A loop glycine, with no side chain to shield its backbone, marks this site on a DUF6894 family protein from Methylorubrum populi. In the starting antibody Fv, the heavy and light chains meet over it. All structures and effects on binding here are computed estimates, not measurements.

Target sequence: MPRYFFDIHDGISVLDNHGRYLKDICEAKSDAMRIASIYATKPEMIGLSGGAIVINIRSADGSEVATVRLIFTIDDNPLQILP

Starting Fv: VH: QVQLQQSDAELVKPGASVKISCKASGYNFTNHLMHWVKQKPEQGLEWIGYINPGNGNAKYNEKFKGKATLTADKSSSTAYMQLNSLTSEDSAVYFCKMGSVAYWGQGTTLTVSS VL: DIVMTQSQKFMSTSLGNRVSVTCKASQNLNFFLAWFQQKPGQSPKTLIYSASRRFSGVPDRFTGSGSGTDFTLTINNVQSEDLAEYFCQQYESTPLTFGGGTKLEIK

Co-folded model of the target and the binder:
């Protein structure tokens, strides 16, 4: 099974030195989305109005084979106030 | 506490090569890309490239391909940038930087004197 | 390459004032924008990353805002030690690119 590495980038990047053995790139992309969604729920990983989590998928030869971006916004809903 | 200690200033002649070092401490060296940045007075900041210290792979700004070579030594937690075929255009301050935005080295001044 | 534009090269202010430094990108960065402070003779110091998050040890009078292509660094209650040059940097894609800088003077 191919081995894939999942680097997390949000400004303070962490490189994956362990990796995971997965069936194919499709499974790796699904795994990256799961990782990104977990990080998006952590307050220390996002700003007040939103954020972005980027997972770079590397293959065993070190090449970057895919990038998964989870981008989200948090909008406050104001009270309806007429002038 | 994260520190990036760069090698001393260099005065070199045109056509020579130089190798600038950046010794990392206070974090796991292989957990972060090491970036290199050039700063010239009045011309601002230019990204040179990065090295992945875990696997040795580098990525370069196209402008610096053939000029710069990035390497890393895991056993000494030290990143290196070699600059070849030096000209006066290479006179600048060069910084190493942990990751895209984090900690900066103190800078290494390179002067190429004809 | 993504072009980063800081239209104000120089700004002057007084102690205690609020000042805003702007940065414009030629392409959508989402939130991948950082602000750096560089004092004369020193290396840059990271102030803001992810458009609005303060780096460790940065005073809360520094705030970042914006997303996409338009970003602002706001310095509230300007102090004498804020005399510096301020740069934006995008890290959405390689090559990483920097704004031309804004020099802040305290009169």
């Amino acid at each position: 099974m191919p081995r894939y590495f999942f680097d997390i980038h949000d400004g303070i990047s962490v490189l994956d030195n362990h990796g995971r053995y997965l069936k194919d790139i499709c499974e790796a992309k699904s795994d990256a989305m799961r990782i990104a969604s977990i990080y998006a729920t952590k307050p220390e990983m996002i700003g007040l109005s939103g954020g972005a989590i980027v997972i770079n998928i590397r293959s065993a030869d070190g090449s970057e084979v895919a990038t998964v971006r989870l981008i989200f916004t948090i909008d406050d809903n104001p009270l309806q106030i007429l002038p | 506490q994260v520190q990036l200690q760069q090698s001393d200033a260099e005065l070199v002649k045109p056509g020579a090569s130089v190798k600038i070092s950046c010794k990392a401490s206070g974090y796991n060296f292989t957990n972060h890309l090491m970036h290199w940045v050039k700063q010239k007075p009045e011309q601002g900041l230019e990204w040179i490239g990065y090295i992945n210290p875990g696997n040795g792979n580098a990525k370069y700004n196209e402008k610096f391909k053939g000029k710069a070579t990035l390497t890393a030594d895991k056993s000494s937690s030290t990143a290196y940038m070699q600059l070849n075929s030096l000209t006066s255009e290479d006179s600048a301050v060069y910084f190493c930087k942990m990751g895209s935005v984090a900690y900066w080295g103190q800078g290494t001044t390179l002067t190429v004197s004809s | 390459d993504i072009v980063m534009t800081q239209s104000q090269k120089f700004m002057s202010t007084s102690l205690g004032n609020r000042v805003s430094v702007t940065c414009k990108a030629s392409q959508n960065l989402n939130f991948f924008l950082a602000w750096f402070q560089q004092k004369p003779g020193q290396s840059p110091k990271t102030l803001i990353y992810s458009a609005s998050r303060r780096f460790s040890g940065v005073p809360d009078r520094f705030t970042g805002s914006g997303s996409g292509t338009d970003f602002t660094l706001t310095i509230n209650n300007v102090q004498s030690e804020d005399l510096a040059e301020y740069f934006c940097q995008q890290y959405e894609s390689t090559p990483l690119t920097f704004g031309g800088g804004t020099k802040l003077e305290i009169k």

Residues are numbered sequentially along each chain. Binder residues are marked heavy or light, and unmarked residues are the target's. Each mutant is built on and compared with the reference, the best design so far.

## Heavy 54 and 55

Heavy G54A/N55H alters two CDR-H2 residues: the glycine grazes Asn17, and the asparagine brushes Arg58 and Gly62. The mutant ranks lower and cannot be placed reliably on the target. Added bulk or a strained loop could be responsible, but the changes cannot be separated.

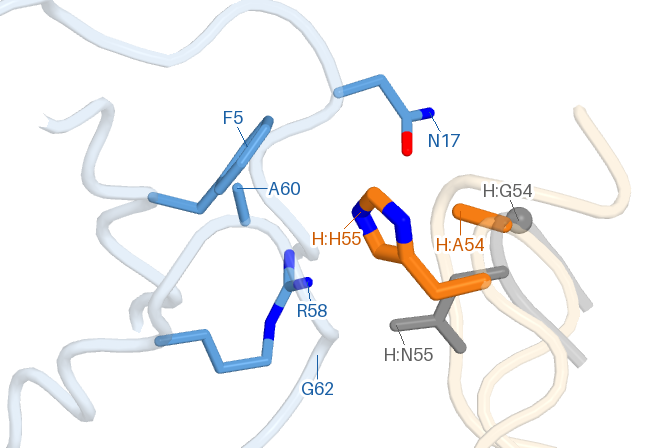
Heavy G54A/N55H near Asn17, Arg58 and Gly62, with old side chains gray, new ones orange and target residues blue. Dashes in these pictures mark polar contacts in a single prediction; the text counts only contacts that most of the models share.

## Heavy 33 and 55

Heavy L33I/N55H pairs the same histidine with a change in CDR-H1, where the leucine rests against Leu15. Computed binding goes down, and the pose is again uncertain. The shared histidine is a suspect, though it is never tested alone.

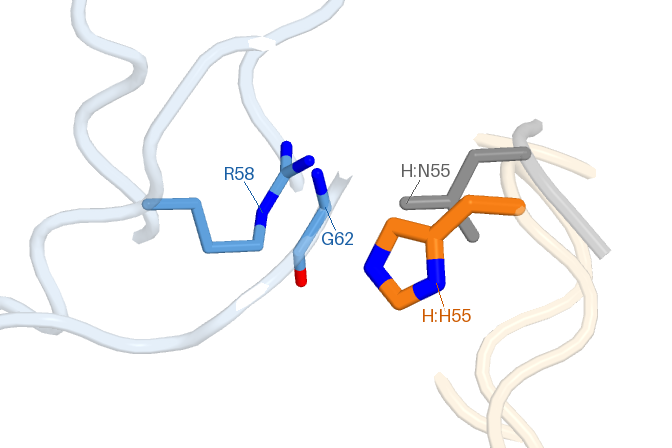
Heavy N55H beside Arg58 and Gly62.

## Heavy 31

Heavy N31T replaces an asparagine that hydrogen-bonds to Asn17 and pairs backbone to backbone with Leu15. The change is expected to hurt, and no dependable pose emerges. Threonine is shorter and branches near the backbone, which may disturb either interaction.

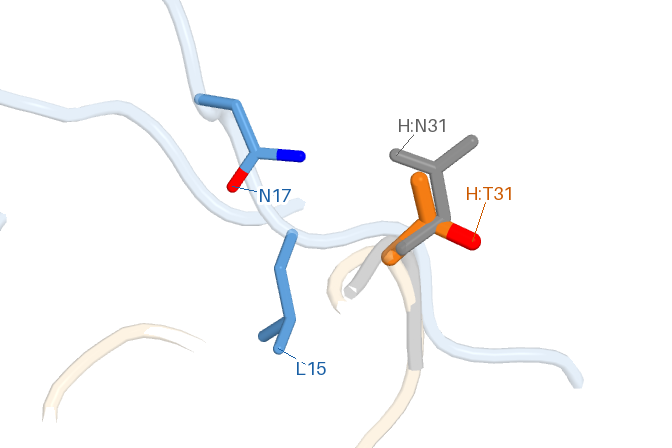
Heavy N31T beside Leu15 and Asn17.

## Heavy 100

Heavy S100L enlarges a CDR-H3 serine that just reaches Gly11. By the model, this mutant is less likely to bind. Its placement is unresolved, but leucine plausibly needs more room than the target loop allows.

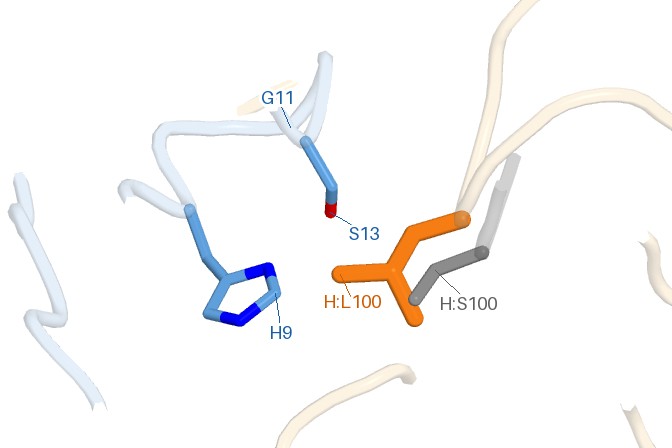
Heavy S100L near His9, Gly11 and Ser13.

## Heavy 31 and 32

Heavy N31Y/H32M removes the asparagine facing Leu15 and Asn17, along with a histidine that lies against Val14 and hydrogen-bonds to the Ser13 backbone. The pair is predicted to destabilize the complex, leaving its geometry uncertain. Either loss could matter along this polar strand edge.

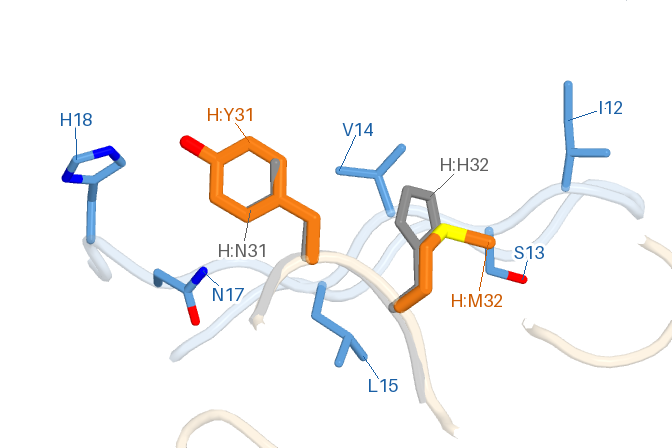
Heavy N31Y/H32M along Ser13, Val14, Leu15 and Asn17.

## Heavy 32

Heavy H32L changes only the histidine that contacts Ser13 and Val14. It ranks lower, without a trustworthy pose. Leucine, like methionine, offers a nonpolar surface but cannot replace the ring's hydrogen bond, suggesting that packing is not enough here.

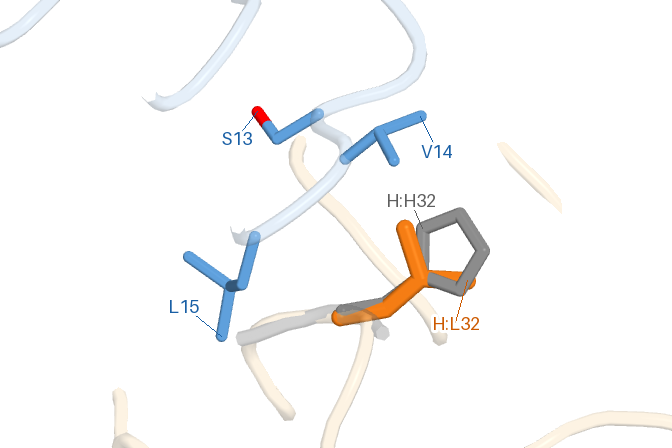
Heavy H32L beside Ser13, Val14 and Leu15.

## Light 31 and 52

Light F31H/S52N replaces a CDR-L1 phenylalanine lying over Gly50 and Gly51, and a CDR-L2 serine skimming Gly47 and Leu48. Computed binding falls, and the model settles on no clear arrangement. A polar ring may cover the flat glycine patch less well, although the asparagine could also be responsible.

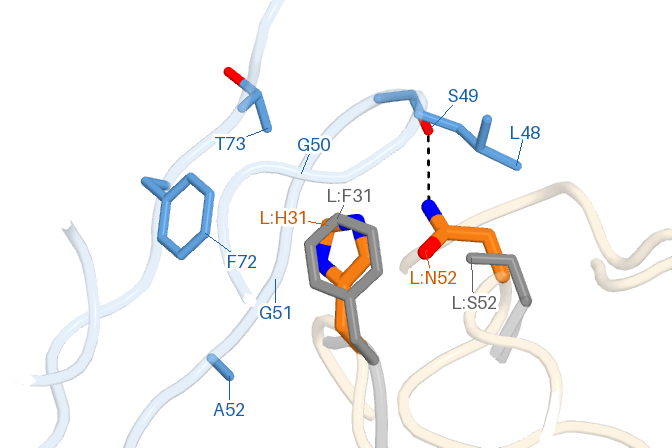
Light F31H/S52N near Leu48, Gly50 and Gly51.

## Light 32

Light F32M changes a CDR-L1 ring that sits against Ala52 and Val54. The change is expected to help, and this mutant becomes the reference. Methionine keeps the Val54 contact and adds no new one. Its flexible chain may fit this nonpolar patch more easily, but the contacts alone do not explain the gain.

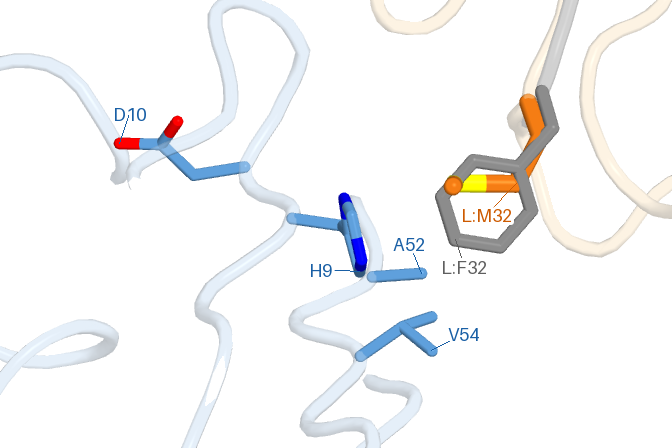
Light F32M beside Ala52 and Val54.

## Light 91

Light Y91F removes the hydroxyl from a CDR-L3 tyrosine resting on Gly11. Computed binding is essentially unchanged, so tyrosine stays. Phenylalanine touches Asp10 as well as Gly11, while heavy His32 and Ser100 gain hydrogen bonds to the backbones of Ile12 and Gly11, respectively. The hydroxyl appears dispensable.

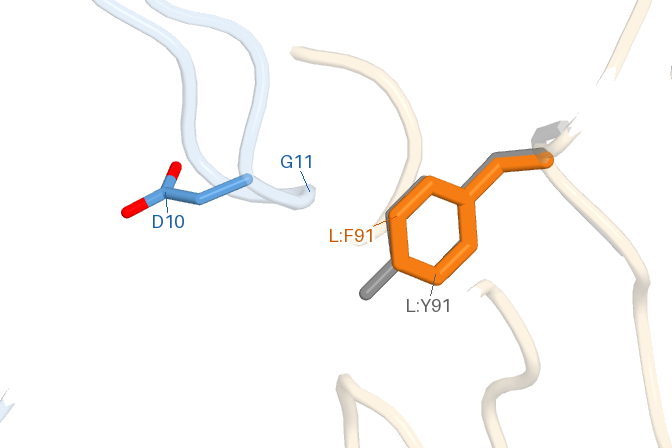
Light Y91F beside Asp10 and Gly11.

## Light 30

Light N30G strips away a side chain that leans on Ile71. The mutant is less likely to bind, by the model. Glycine makes no lasting contact with the target, so lost packing, perhaps with a looser CDR-L1, is the likely cost.

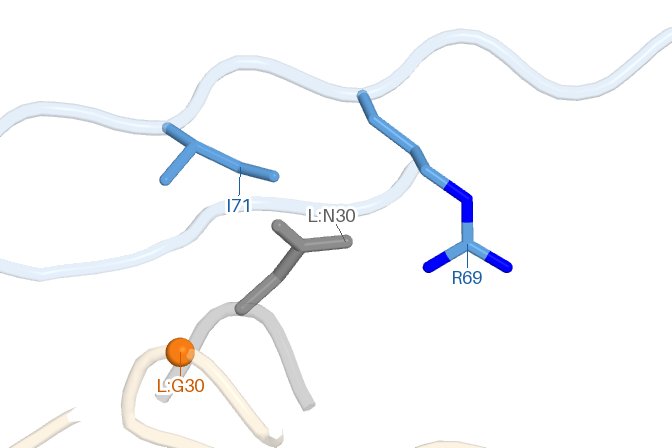
Light N30G near Arg69 and Ile71.

## Heavy 33 and 53

Heavy L33Q/P53S changes a leucine that presses on Leu15 and a proline that grazes it. The mutant ranks about level and is not kept. Glutamine still meets Leu15, while serine has no consistent contact. Heavy His32, Asn57 and Ser100 gain hydrogen bonds to the target backbone, but light Tyr49 and Phe55 leave Ile12, so gains and losses may cancel.

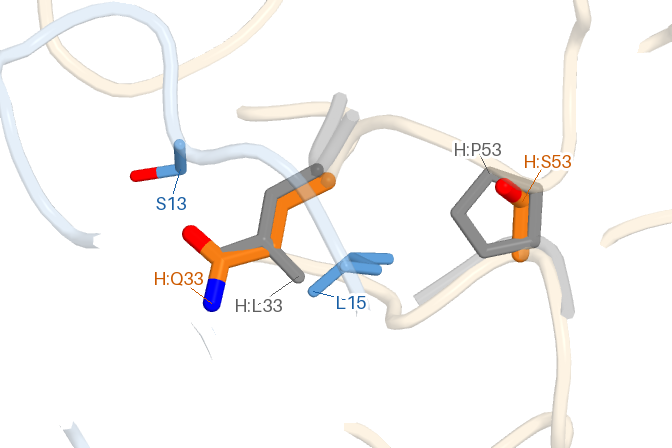
Heavy L33Q/P53S near Ser13 and Leu15.

## Heavy 30, tyrosine

Heavy T30Y replaces a threonine that hydrogen-bonds to Asn17 through both backbone and side chain. Predicted binding hardly moves, and the reference stands. The backbone bond survives, while the side-chain bond and the contact of heavy His32 with Val14 disappear. Neither seems essential.

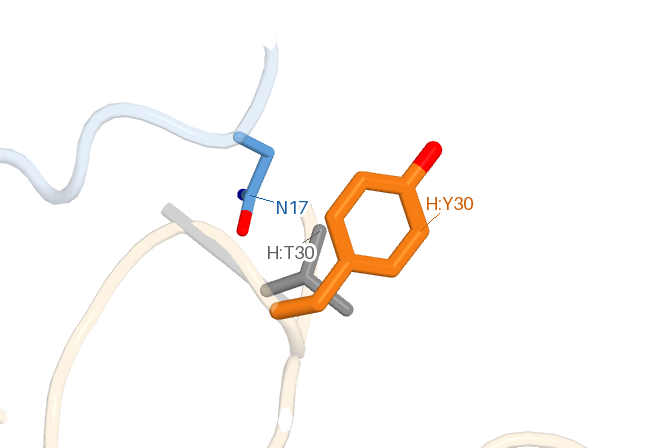
Heavy T30Y beside Asn17.

## Heavy 101 and 102

Heavy V101A/A102G trims two CDR-H3 residues: the valine touches Gly11, and the alanine has no regular target contact. Computed binding goes up, and both changes join light F32M in the reference.

Heavy Ala101 and Ser100 now both touch Gly11 and hydrogen-bond with it backbone to backbone. Heavy Gly102 grazes it, and heavy His32 bonds to the Ile12 backbone. Smaller side chains probably let the loops approach more closely, though neither change can be credited alone.

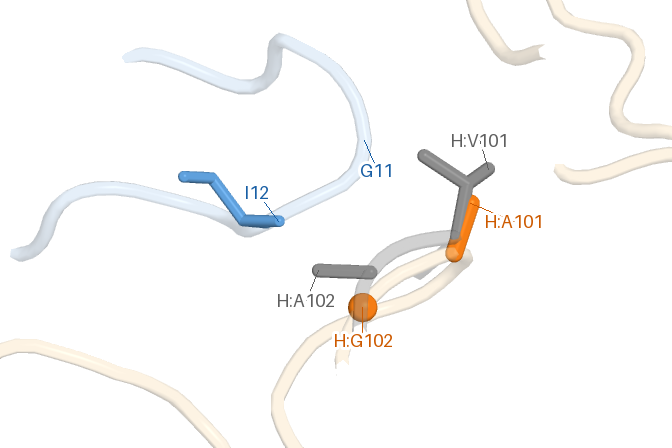
Heavy V101A/A102G beside Gly11 and Ile12.

## Heavy 99

Heavy G99D adds a carboxylate where a CDR-H3 glycine only brushes Gly11 and Ile12. It is predicted to stabilize the complex greatly and is carried forward.

Aspartate fits against Ile12 and Ser13 and hydrogen-bonds to both the backbone and side chain of Ser13. A short acidic group suits a backbone amide with a neighboring hydroxyl, which likely explains the gain. Meanwhile, heavy His32 loses its bond to Ile12, and light Arg53 trades contact with Met45 for a salt bridge to Glu44.

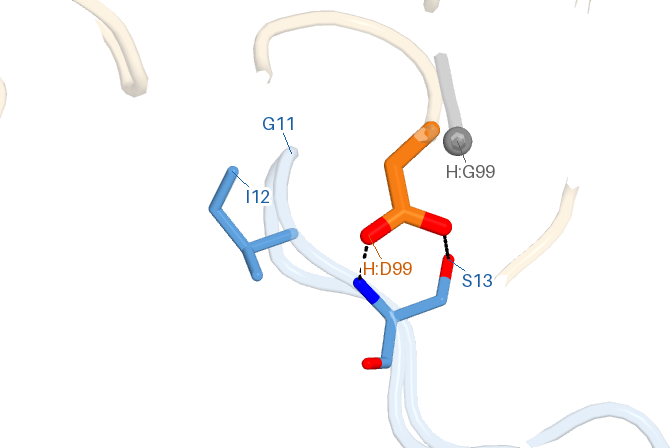
Heavy G99D beside Gly11, Ile12 and Ser13.

## Heavy 30, isoleucine

Heavy T30I revisits the threonine bonded to Asn17. No real effect on binding is expected, and threonine remains. Isoleucine keeps the backbone bond and lies against Asn17. As with tyrosine, the main chain seems to supply what matters.

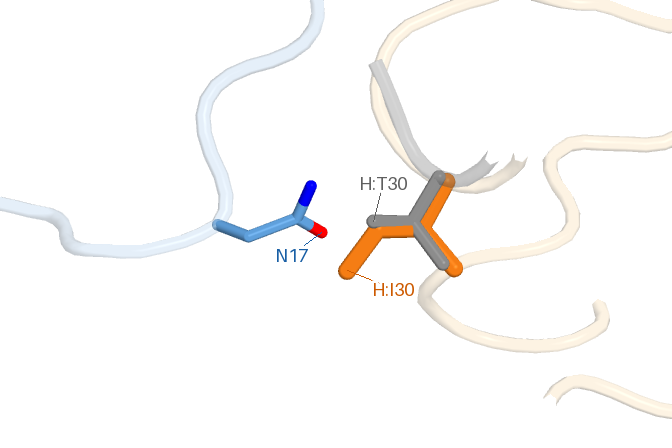
Heavy T30I beside Asn17.

## Light 31

Light F31L replaces the ring that, in the current reference, spans Gly50, Gly51, Ile71 and Thr73. The mutant ranks lower and is set aside. Leucine covers only the glycines, suggesting that the ring's breadth matters. Light Ser52 gains bonds to the backbones of Leu48 and Ser49, but light Arg53 loses Leu48 and exchanges its Glu44 salt bridge for a bond to that residue's backbone.

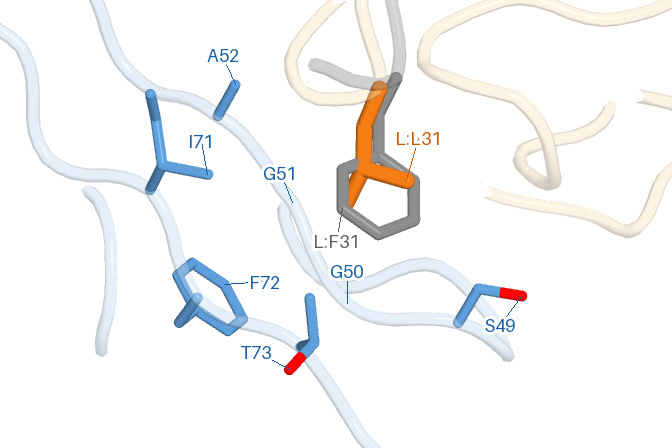
Light F31L near Gly50, Gly51, Ile71 and Thr73.

## What the target wants

The best design combines light F32M with heavy G99D/V101A/A102G. It ranks far above the start, and its interface is predicted with confidence.

Final Fv: VH: QVQLQQSDAELVKPGASVKISCKASGYNFTNHLMHWVKQKPEQGLEWIGYINPGNGNAKYNEKFKGKATLTADKSSSTAYMQLNSLTSEDSAVYFCKMDSAGYWGQGTTLTVSS VL: DIVMTQSQKFMSTSLGNRVSVTCKASQNLNFMLAWFQQKPGQSPKTLIYSASRRFSGVPDRFTGSGSGTDFTLTINNVQSEDLAEYFCQQYESTPLTFGGGTKLEIK

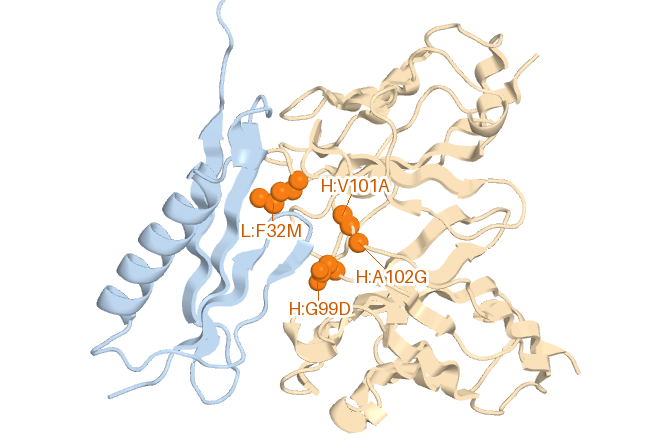
The final complex, with the target pale blue, the binder pale orange and the changed side chains as orange spheres.

The predictions favor close polar pairing with the stretch from Gly11 to Asn17. Aspartate at heavy 99 engages Ser13 and brings the largest computed gain. Small residues at heavy 100 to 102 appear to let the backbone meet Gly11. Heavy His32 and Asn31 are best retained for the Ser13 and Leu15 backbones, while heavy 30 tolerates varied side chains.

On the light chain, the predictions favor a broad phenylalanine at 31 over the glycine patch, methionine at 32 against Ala52 and Val54, and a side chain at 30 that reaches Ile71. Either tyrosine or phenylalanine serves at light 91. Light Arg53 forms modelled salt bridges with Asp10 and Glu44, as light Glu92 does with Arg69, though neither position is varied.

The predictions argue against bulk at heavy 100, nonpolar replacements for heavy His32, threonine at heavy 31, and shrinking light Asn30 or Phe31. Histidine at heavy 55 also warrants caution, although it is seen only alongside other changes.